Mutations in a nanobody modelled against a Bacillota exonuclease domain-containing protein

The target is an exonuclease domain-containing protein from Bacillota.

Target sequence: MKNFVVFDIETTGISPIDNRITEIGAVKVVDNEVVEKFNQLINPETNIPDNIVSLTGITNDLVRNEPTINFILPDFIDFCRGFDILGHNIKFDFSFIKANAQKLNLSFEKKALDTLTISRKVLNDLPSRKLGCLCDYYNIDYLNGHRAFNDAYATYELYNQLKMDYYEGNEDLFVPKPILWKPKKLSAITYKQKAYLAALLKKHNVILDKQINDLTKNEASRAIDNIINTYGRAR

Starting nanobody, numbered sequentially along the chain: QVQLQESGGGLVQPGGSLRLSCAASGDVFRILQRGWYRQSPGKQRELVATINDFGIKIHVYSVKGRFTISRENAKNAWYLQMNSLKPEDTGVYYCHAWLSPYLESWGQGTQVTVSS

All structures and binding outcomes described here come from computation, and none has been measured.

The first design carries D53K/F54Q/I58Y in CDR2. Originally, Asp53 forms a salt bridge with target Arg222, Phe54 rests against target Asn218, Glu219 and Arg222, and Ile58 meets target Val206, Leu208 and Ile227. The variant is predicted to bind far worse and is discarded. No reliable pose emerges, but lysine may repel Arg222, and tyrosine may crowd the hydrophobic patch.

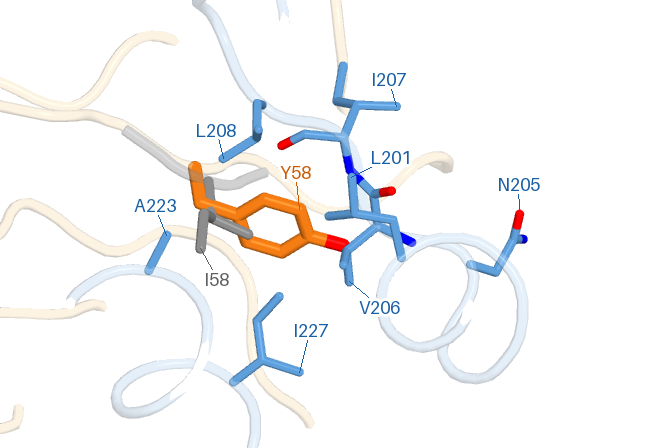
I58Y near target Val206, Leu208 and Ile227, with the old side chain gray, the new one orange and target residues blue. Dashes in these pictures mark polar contacts in a single prediction; the description keeps to bonds found in a majority of the models.

F54Y/H59K changes the same ring and His59, whose backbone hydrogen-bonds to that of target Ile207. The pair is computed to be favorable, making this the best design so far. Tyr54 keeps its packing and adds a hydrogen bond to target Arg20, while Lys59 keeps the backbone bond and leans on Ile207. Either addition could contribute.

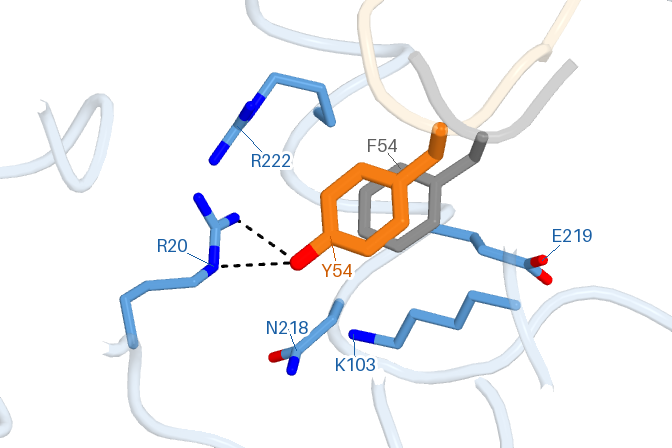
F54Y with target Arg20, Asn218, Glu219 and Arg222.

In F29V/D53A/W98N, the outgoing Phe29 of CDR1 touches target Pro67 and Phe71, and Trp98 of CDR3 touches target Asn229. Asp53 pairs with target Arg222 but also lies near the like-charged target Glu45. These mutations are expected to hurt and are dropped. Val29 and Ala53 make no lasting contact, and Asn98 hydrogen-bonds to the Asn229 backbone. Losing the salt bridge and two large rings may together explain the decline.

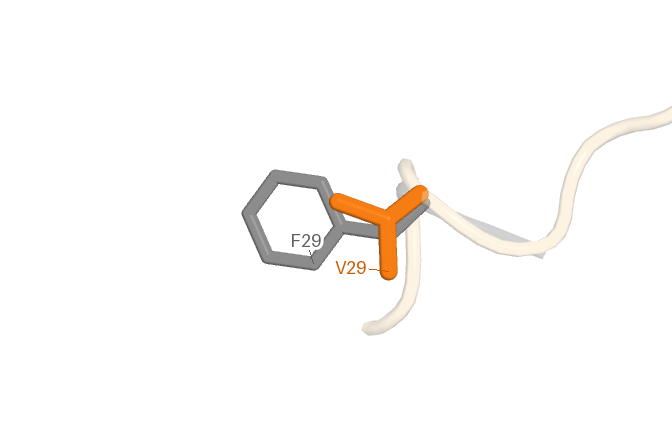
F29V, with no target residue close enough to draw.

F29Y/K59H alters the ring lying on target Pro67 and Phe71 and the lysine lying on target Ile207. Predicted binding is essentially unchanged, so the F54Y/H59K design stands. Tyr29 only grazes Phe71, and binder Glu104 gains a salt bridge to target Arg233. His59 retains the backbone bond, which may matter more than the lysine's packing.

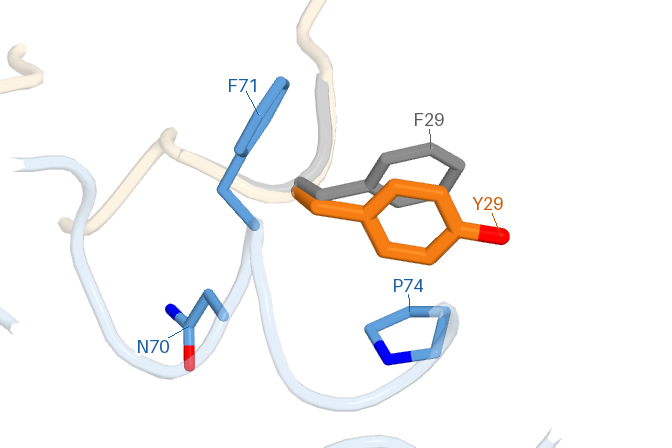
F29Y near target Asn70, Phe71 and Pro74.

N52D/Y54L/K59H replaces Asn52, which brushes target Arg222, Ala223 and Asn226, along with Tyr54 on the target helix and Lys59 on target Ile207. The set is computed to be neutral and is not kept. In a shifted pose, Asp52 lies against Arg222, and Leu54 covers target Asn218, Glu219 and Arg222 without the bond to target Arg20. An aliphatic side chain can apparently do this packing.

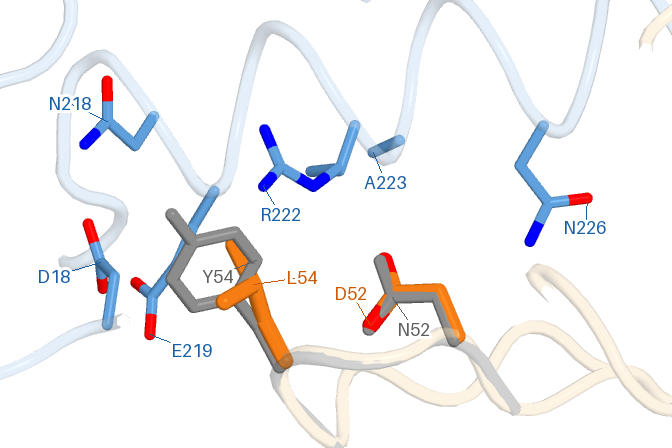
Y54L/N52D with target Asn218, Glu219, Arg222 and Asn226.

F29N/Q33T/K57F removes the ring on target Pro67 and Phe71 and changes two further positions. Gln33 touches target Asn226 and hydrogen-bonds to target Thr230, and Lys57 holds target Asp209 through backbone hydrogen bonds and packing. Binding is predicted to weaken greatly, and the design is dropped. The pose moves, Asn29 makes only glancing contacts, Thr33 bonds to Asn226, and Phe57 retains the Asp209 contacts. Threonine may be too short to replace glutamine, though an aromatic ring beside the acidic Asp209 could also be costly.

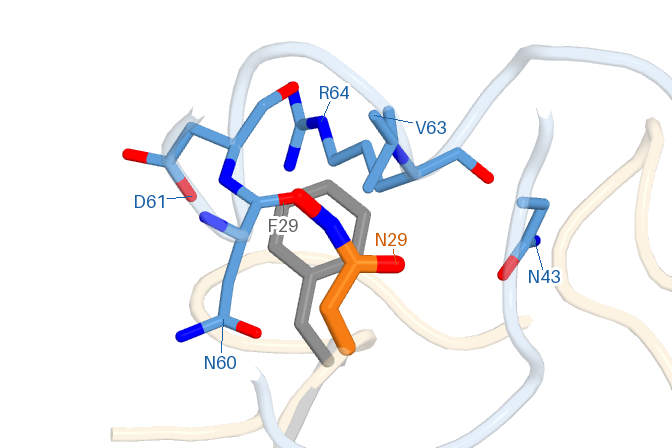
F29N near target Asn43, Asn60 and Arg64.

F29Q/K57S places polar residues where Phe29 meets target Pro67 and Phe71 and Lys57 meets target Asp209. It is expected neither to help nor to hurt, and is set aside. Gln29 touches the same partners, and Ser57 keeps the backbone pairing while also hydrogen-bonding to Asp209. A positive charge at position 57 therefore seems dispensable.

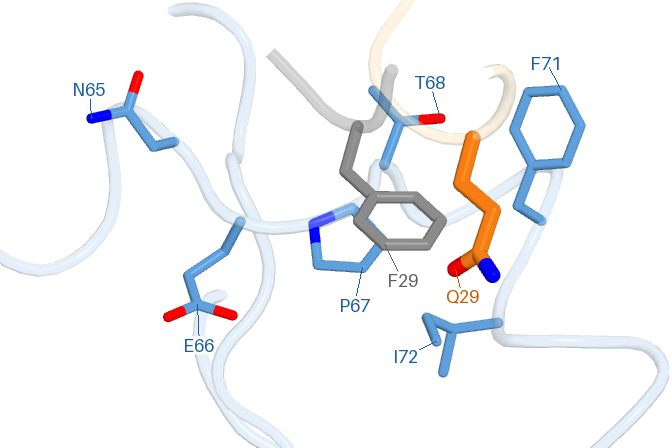
F29Q with target Pro67 and Phe71.

F29N/Y54F again takes the ring away from target Pro67 and Phe71, and removes the hydroxyl from the tyrosine bonded to target Arg20. The design is predicted to bind about as well as the best design so far, which stays. The pose shifts, Asn29 hydrogen-bonds to target Asn43 and Asn47, and Phe54 keeps its helix contacts. The Arg20 bond looks optional, and F29N is unlikely to explain the loss with F29N/Q33T/K57F by itself.

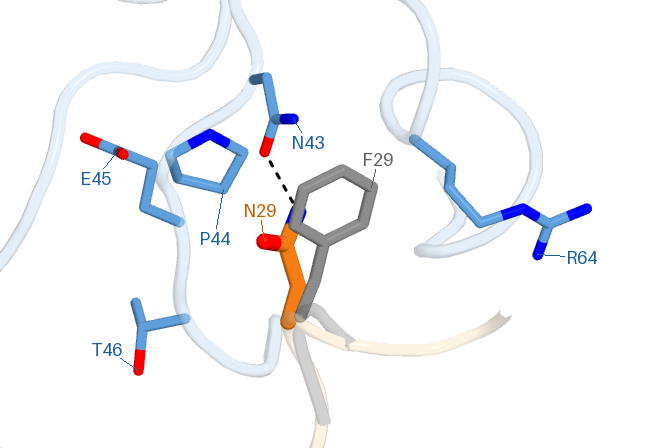
F29N near target Asn43, Glu45 and Thr46.

F29R/Y54F/I58E changes those two positions together with Ile58, which nestles among target Val206, Leu208, Asn226 and Ile227. The combination is computed to be strongly unfavorable and is discarded. There is no dependable pose to inspect. Because Y54F and several residues at position 29 have been tolerated, the likeliest cause is a glutamate pressed into a largely hydrophobic site.

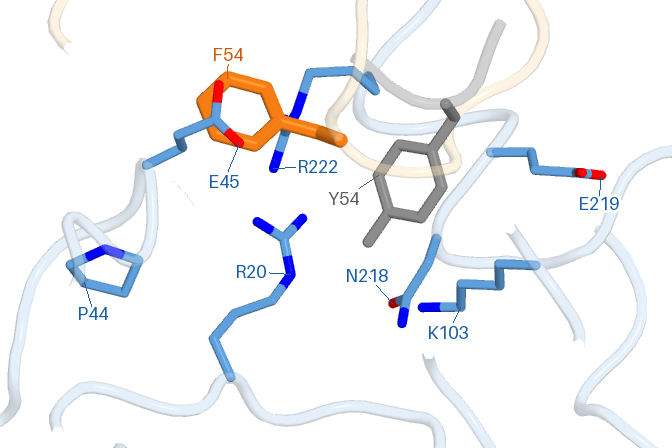
Y54F near target Arg20, Asn218, Glu219 and Arg222.

R30K/N52S/K59E affects Arg30, which touches target Asn65, Asn52, lightly against target Arg222, and Lys59 on target Ile207. The result is predicted to bind much worse and is abandoned. Lys30 has no stable partner, Ser52 grazes Arg222, and Glu59 keeps only the backbone bond. Binder Gln33 also loses its bond to target Thr230. These modest changes do not clearly explain so large a loss.

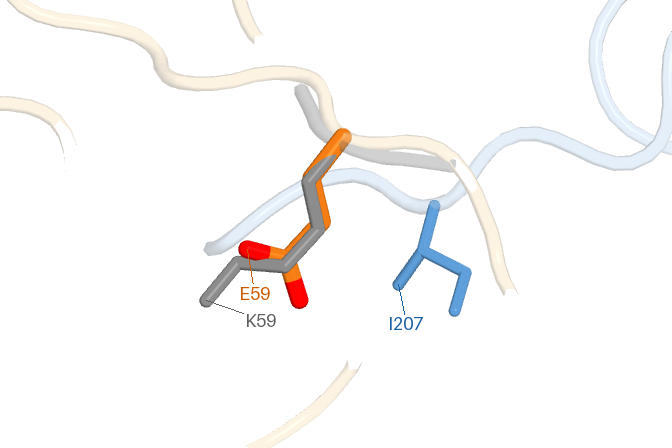
K59E beside target Ile207.

F29W/K57V/W98Q substitutes the residues touching target Pro67 and Phe71, Asp209, and Asn229, respectively. Little change in binding is predicted, and the design is not adopted. Trp29 finds no consistent contact, whereas Val57 and Gln98 preserve those of their predecessors. Binder Asp53 loses its salt bridge to target Arg222, suggesting that this pairing is not essential.

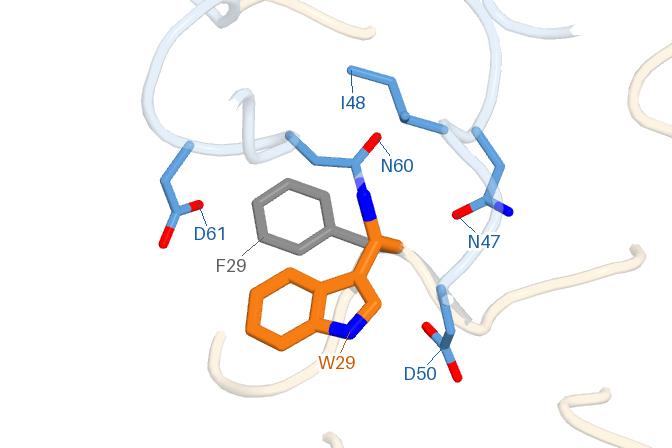
F29W near target Asn47, Ile48 and Asn60.

Q33R/N52K/I56K introduces three positive charges. Gln33 contacts target Asn226 and Thr230, Asn52 sits near target Arg222, and Ile56 rests on target Glu219. The mutations are expected to hurt severely and are not retained. No convincing pose is found, but long, basic side chains gathered near Arg222 could cause both repulsion and crowding.

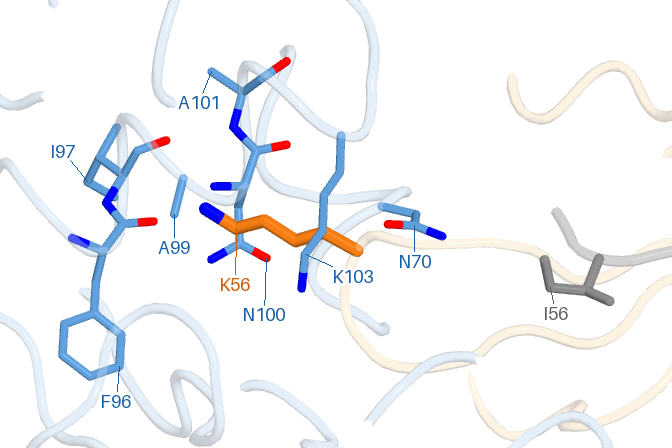
I56K near target Phe96, Asn100 and Lys103.

F29Y/R30G/Q33F alters three CDR1 residues: Phe29 on target Pro67 and Phe71, Arg30 on target Asn65, and Gln33 on target Asn226 and Thr230. This set is predicted to strengthen binding and becomes the best design so far. In the shifted pose, Tyr29 and Gly30 have no persistent contacts, while Phe33 lies across target Arg222, Asp225 and Asn226. Binder Tyr37 reaches Thr230, and binder Glu104 pairs with target Arg233. Broad packing of the new ring against the helix is a plausible source of the gain, although glycine may also let the loop settle differently.

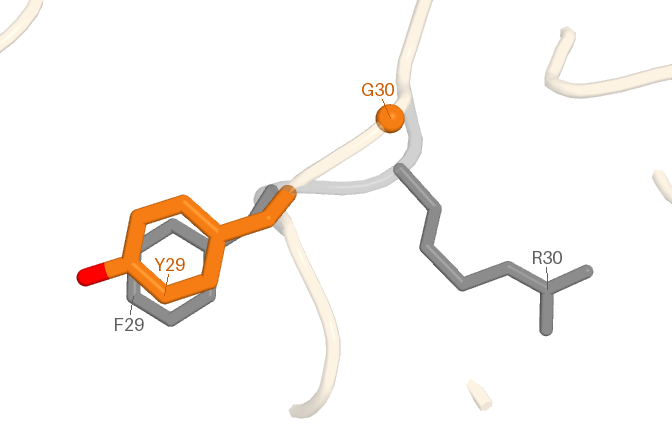
F29Y/R30G, with no target residue close enough to draw.

F33Q/K59H reverts the ring covering target Arg222, Asp225 and Asn226 and the lysine whose backbone bonds to target Ile207. The reversion is computed to be unfavorable, so Phe33 and Lys59 remain. Gln33 hydrogen-bonds to Asn226 and target Thr230, but binder Tyr37 leaves Thr230 and binder Thr50 loses a bond to Asn226. Since K59H appeared in two neutral designs, the loss probably reflects position 33, where a ring seems to serve better than an amide.

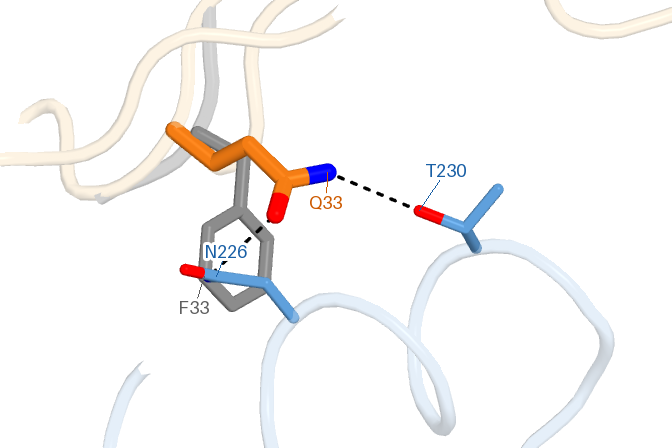
F33Q with target Asn226 and Thr230.

R34Y/S100G/Y102D changes one CDR1 and two CDR3 residues, none in regular contact with the target. The computed effect is negligible, and the mutations are left out. The replacements also make no lasting contacts, which presumably accounts for their lack of effect.

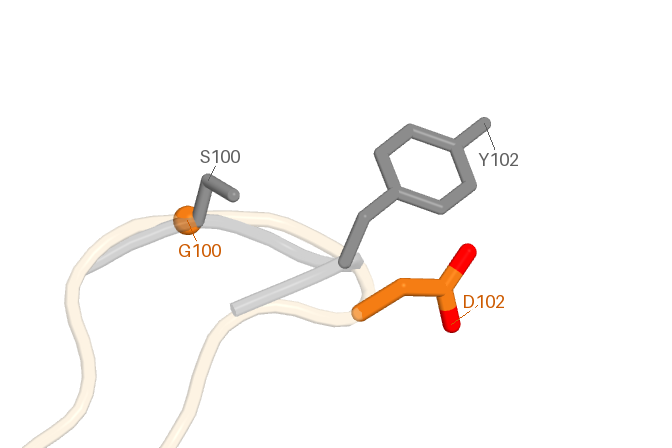
Y102D/S100G, with no target residue close enough to draw.

Y54V/K57R exchanges Tyr54, now against target Asn218, Glu219 and Arg222, and Lys57, on target Asp209. Binding is expected to stay about level, and the design is not taken forward. Val54 touches only Glu219 and Arg222, while Arg57 keeps the backbone pairing and adds a salt bridge to Asp209. The changes may offset each other, or both may be minor.

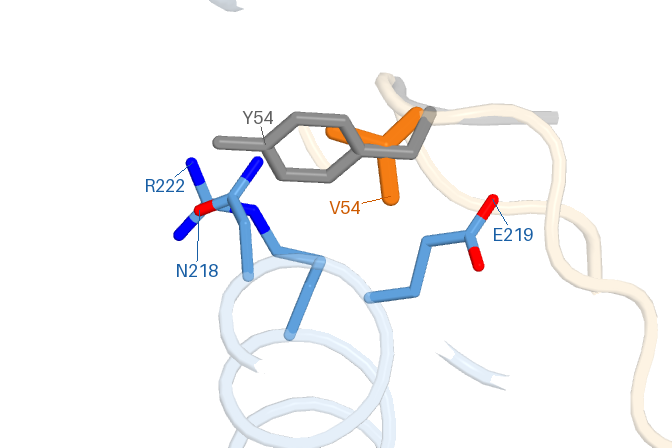
Y54V with target Asn218, Glu219 and Arg222.

The best design overall carries F29Y/R30G/Q33F/F54Y/H59K. It is predicted to bind far better than the starting nanobody, with moderate confidence in the modelled interface.

Final sequence: QVQLQESGGGLVQPGGSLRLSCAASGDVYGILFRGWYRQSPGKQRELVATINDYGIKIKVYSVKGRFTISRENAKNAWYLQMNSLKPEDTGVYYCHAWLSPYLESWGQGTQVTVSS

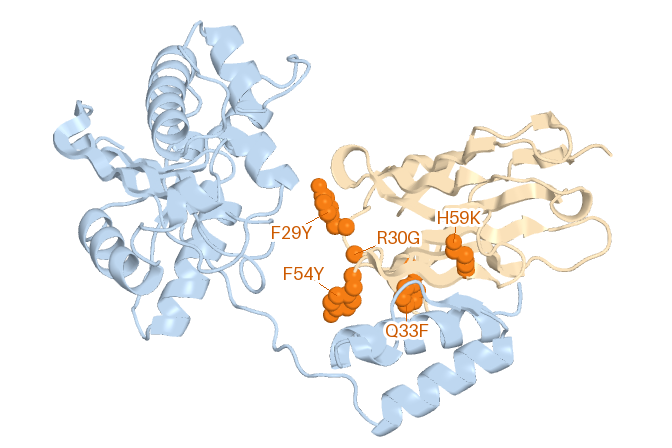
The final complex, with the target pale blue, the binder pale orange and side chains that differ from the start as orange spheres.

The predictions favor a binder that pairs its backbone with the target's Asn205–Asp209 segment and covers the neighboring helix from Asn218 to Thr230. Binder residues 57, 59 and 61 supply the pairing. Position 57 accepts lysine, arginine, serine or valine, and position 59 lysine or histidine. Between them, position 58 appears to need an aliphatic residue such as isoleucine against target Val206, Leu208 and Ile227.

On the helix, the predictions favor phenylalanine at binder position 33 and a hydrophobic or aromatic side chain at 54. Binder Asp53 and Glu104 complement target Arg222 and Arg233, although the Asp53 salt bridge can be lost without predicted cost. Binder positions 29, 34, 100 and 102 appear permissive.

The predictions disfavor tyrosine or glutamate at binder position 58 and added positive charge near target Arg222. Threonine at 33, phenylalanine at 57, and serine at 52 with glutamate at 59 also warrant caution. Each was tried only alongside other mutations, so its individual cost remains an inference.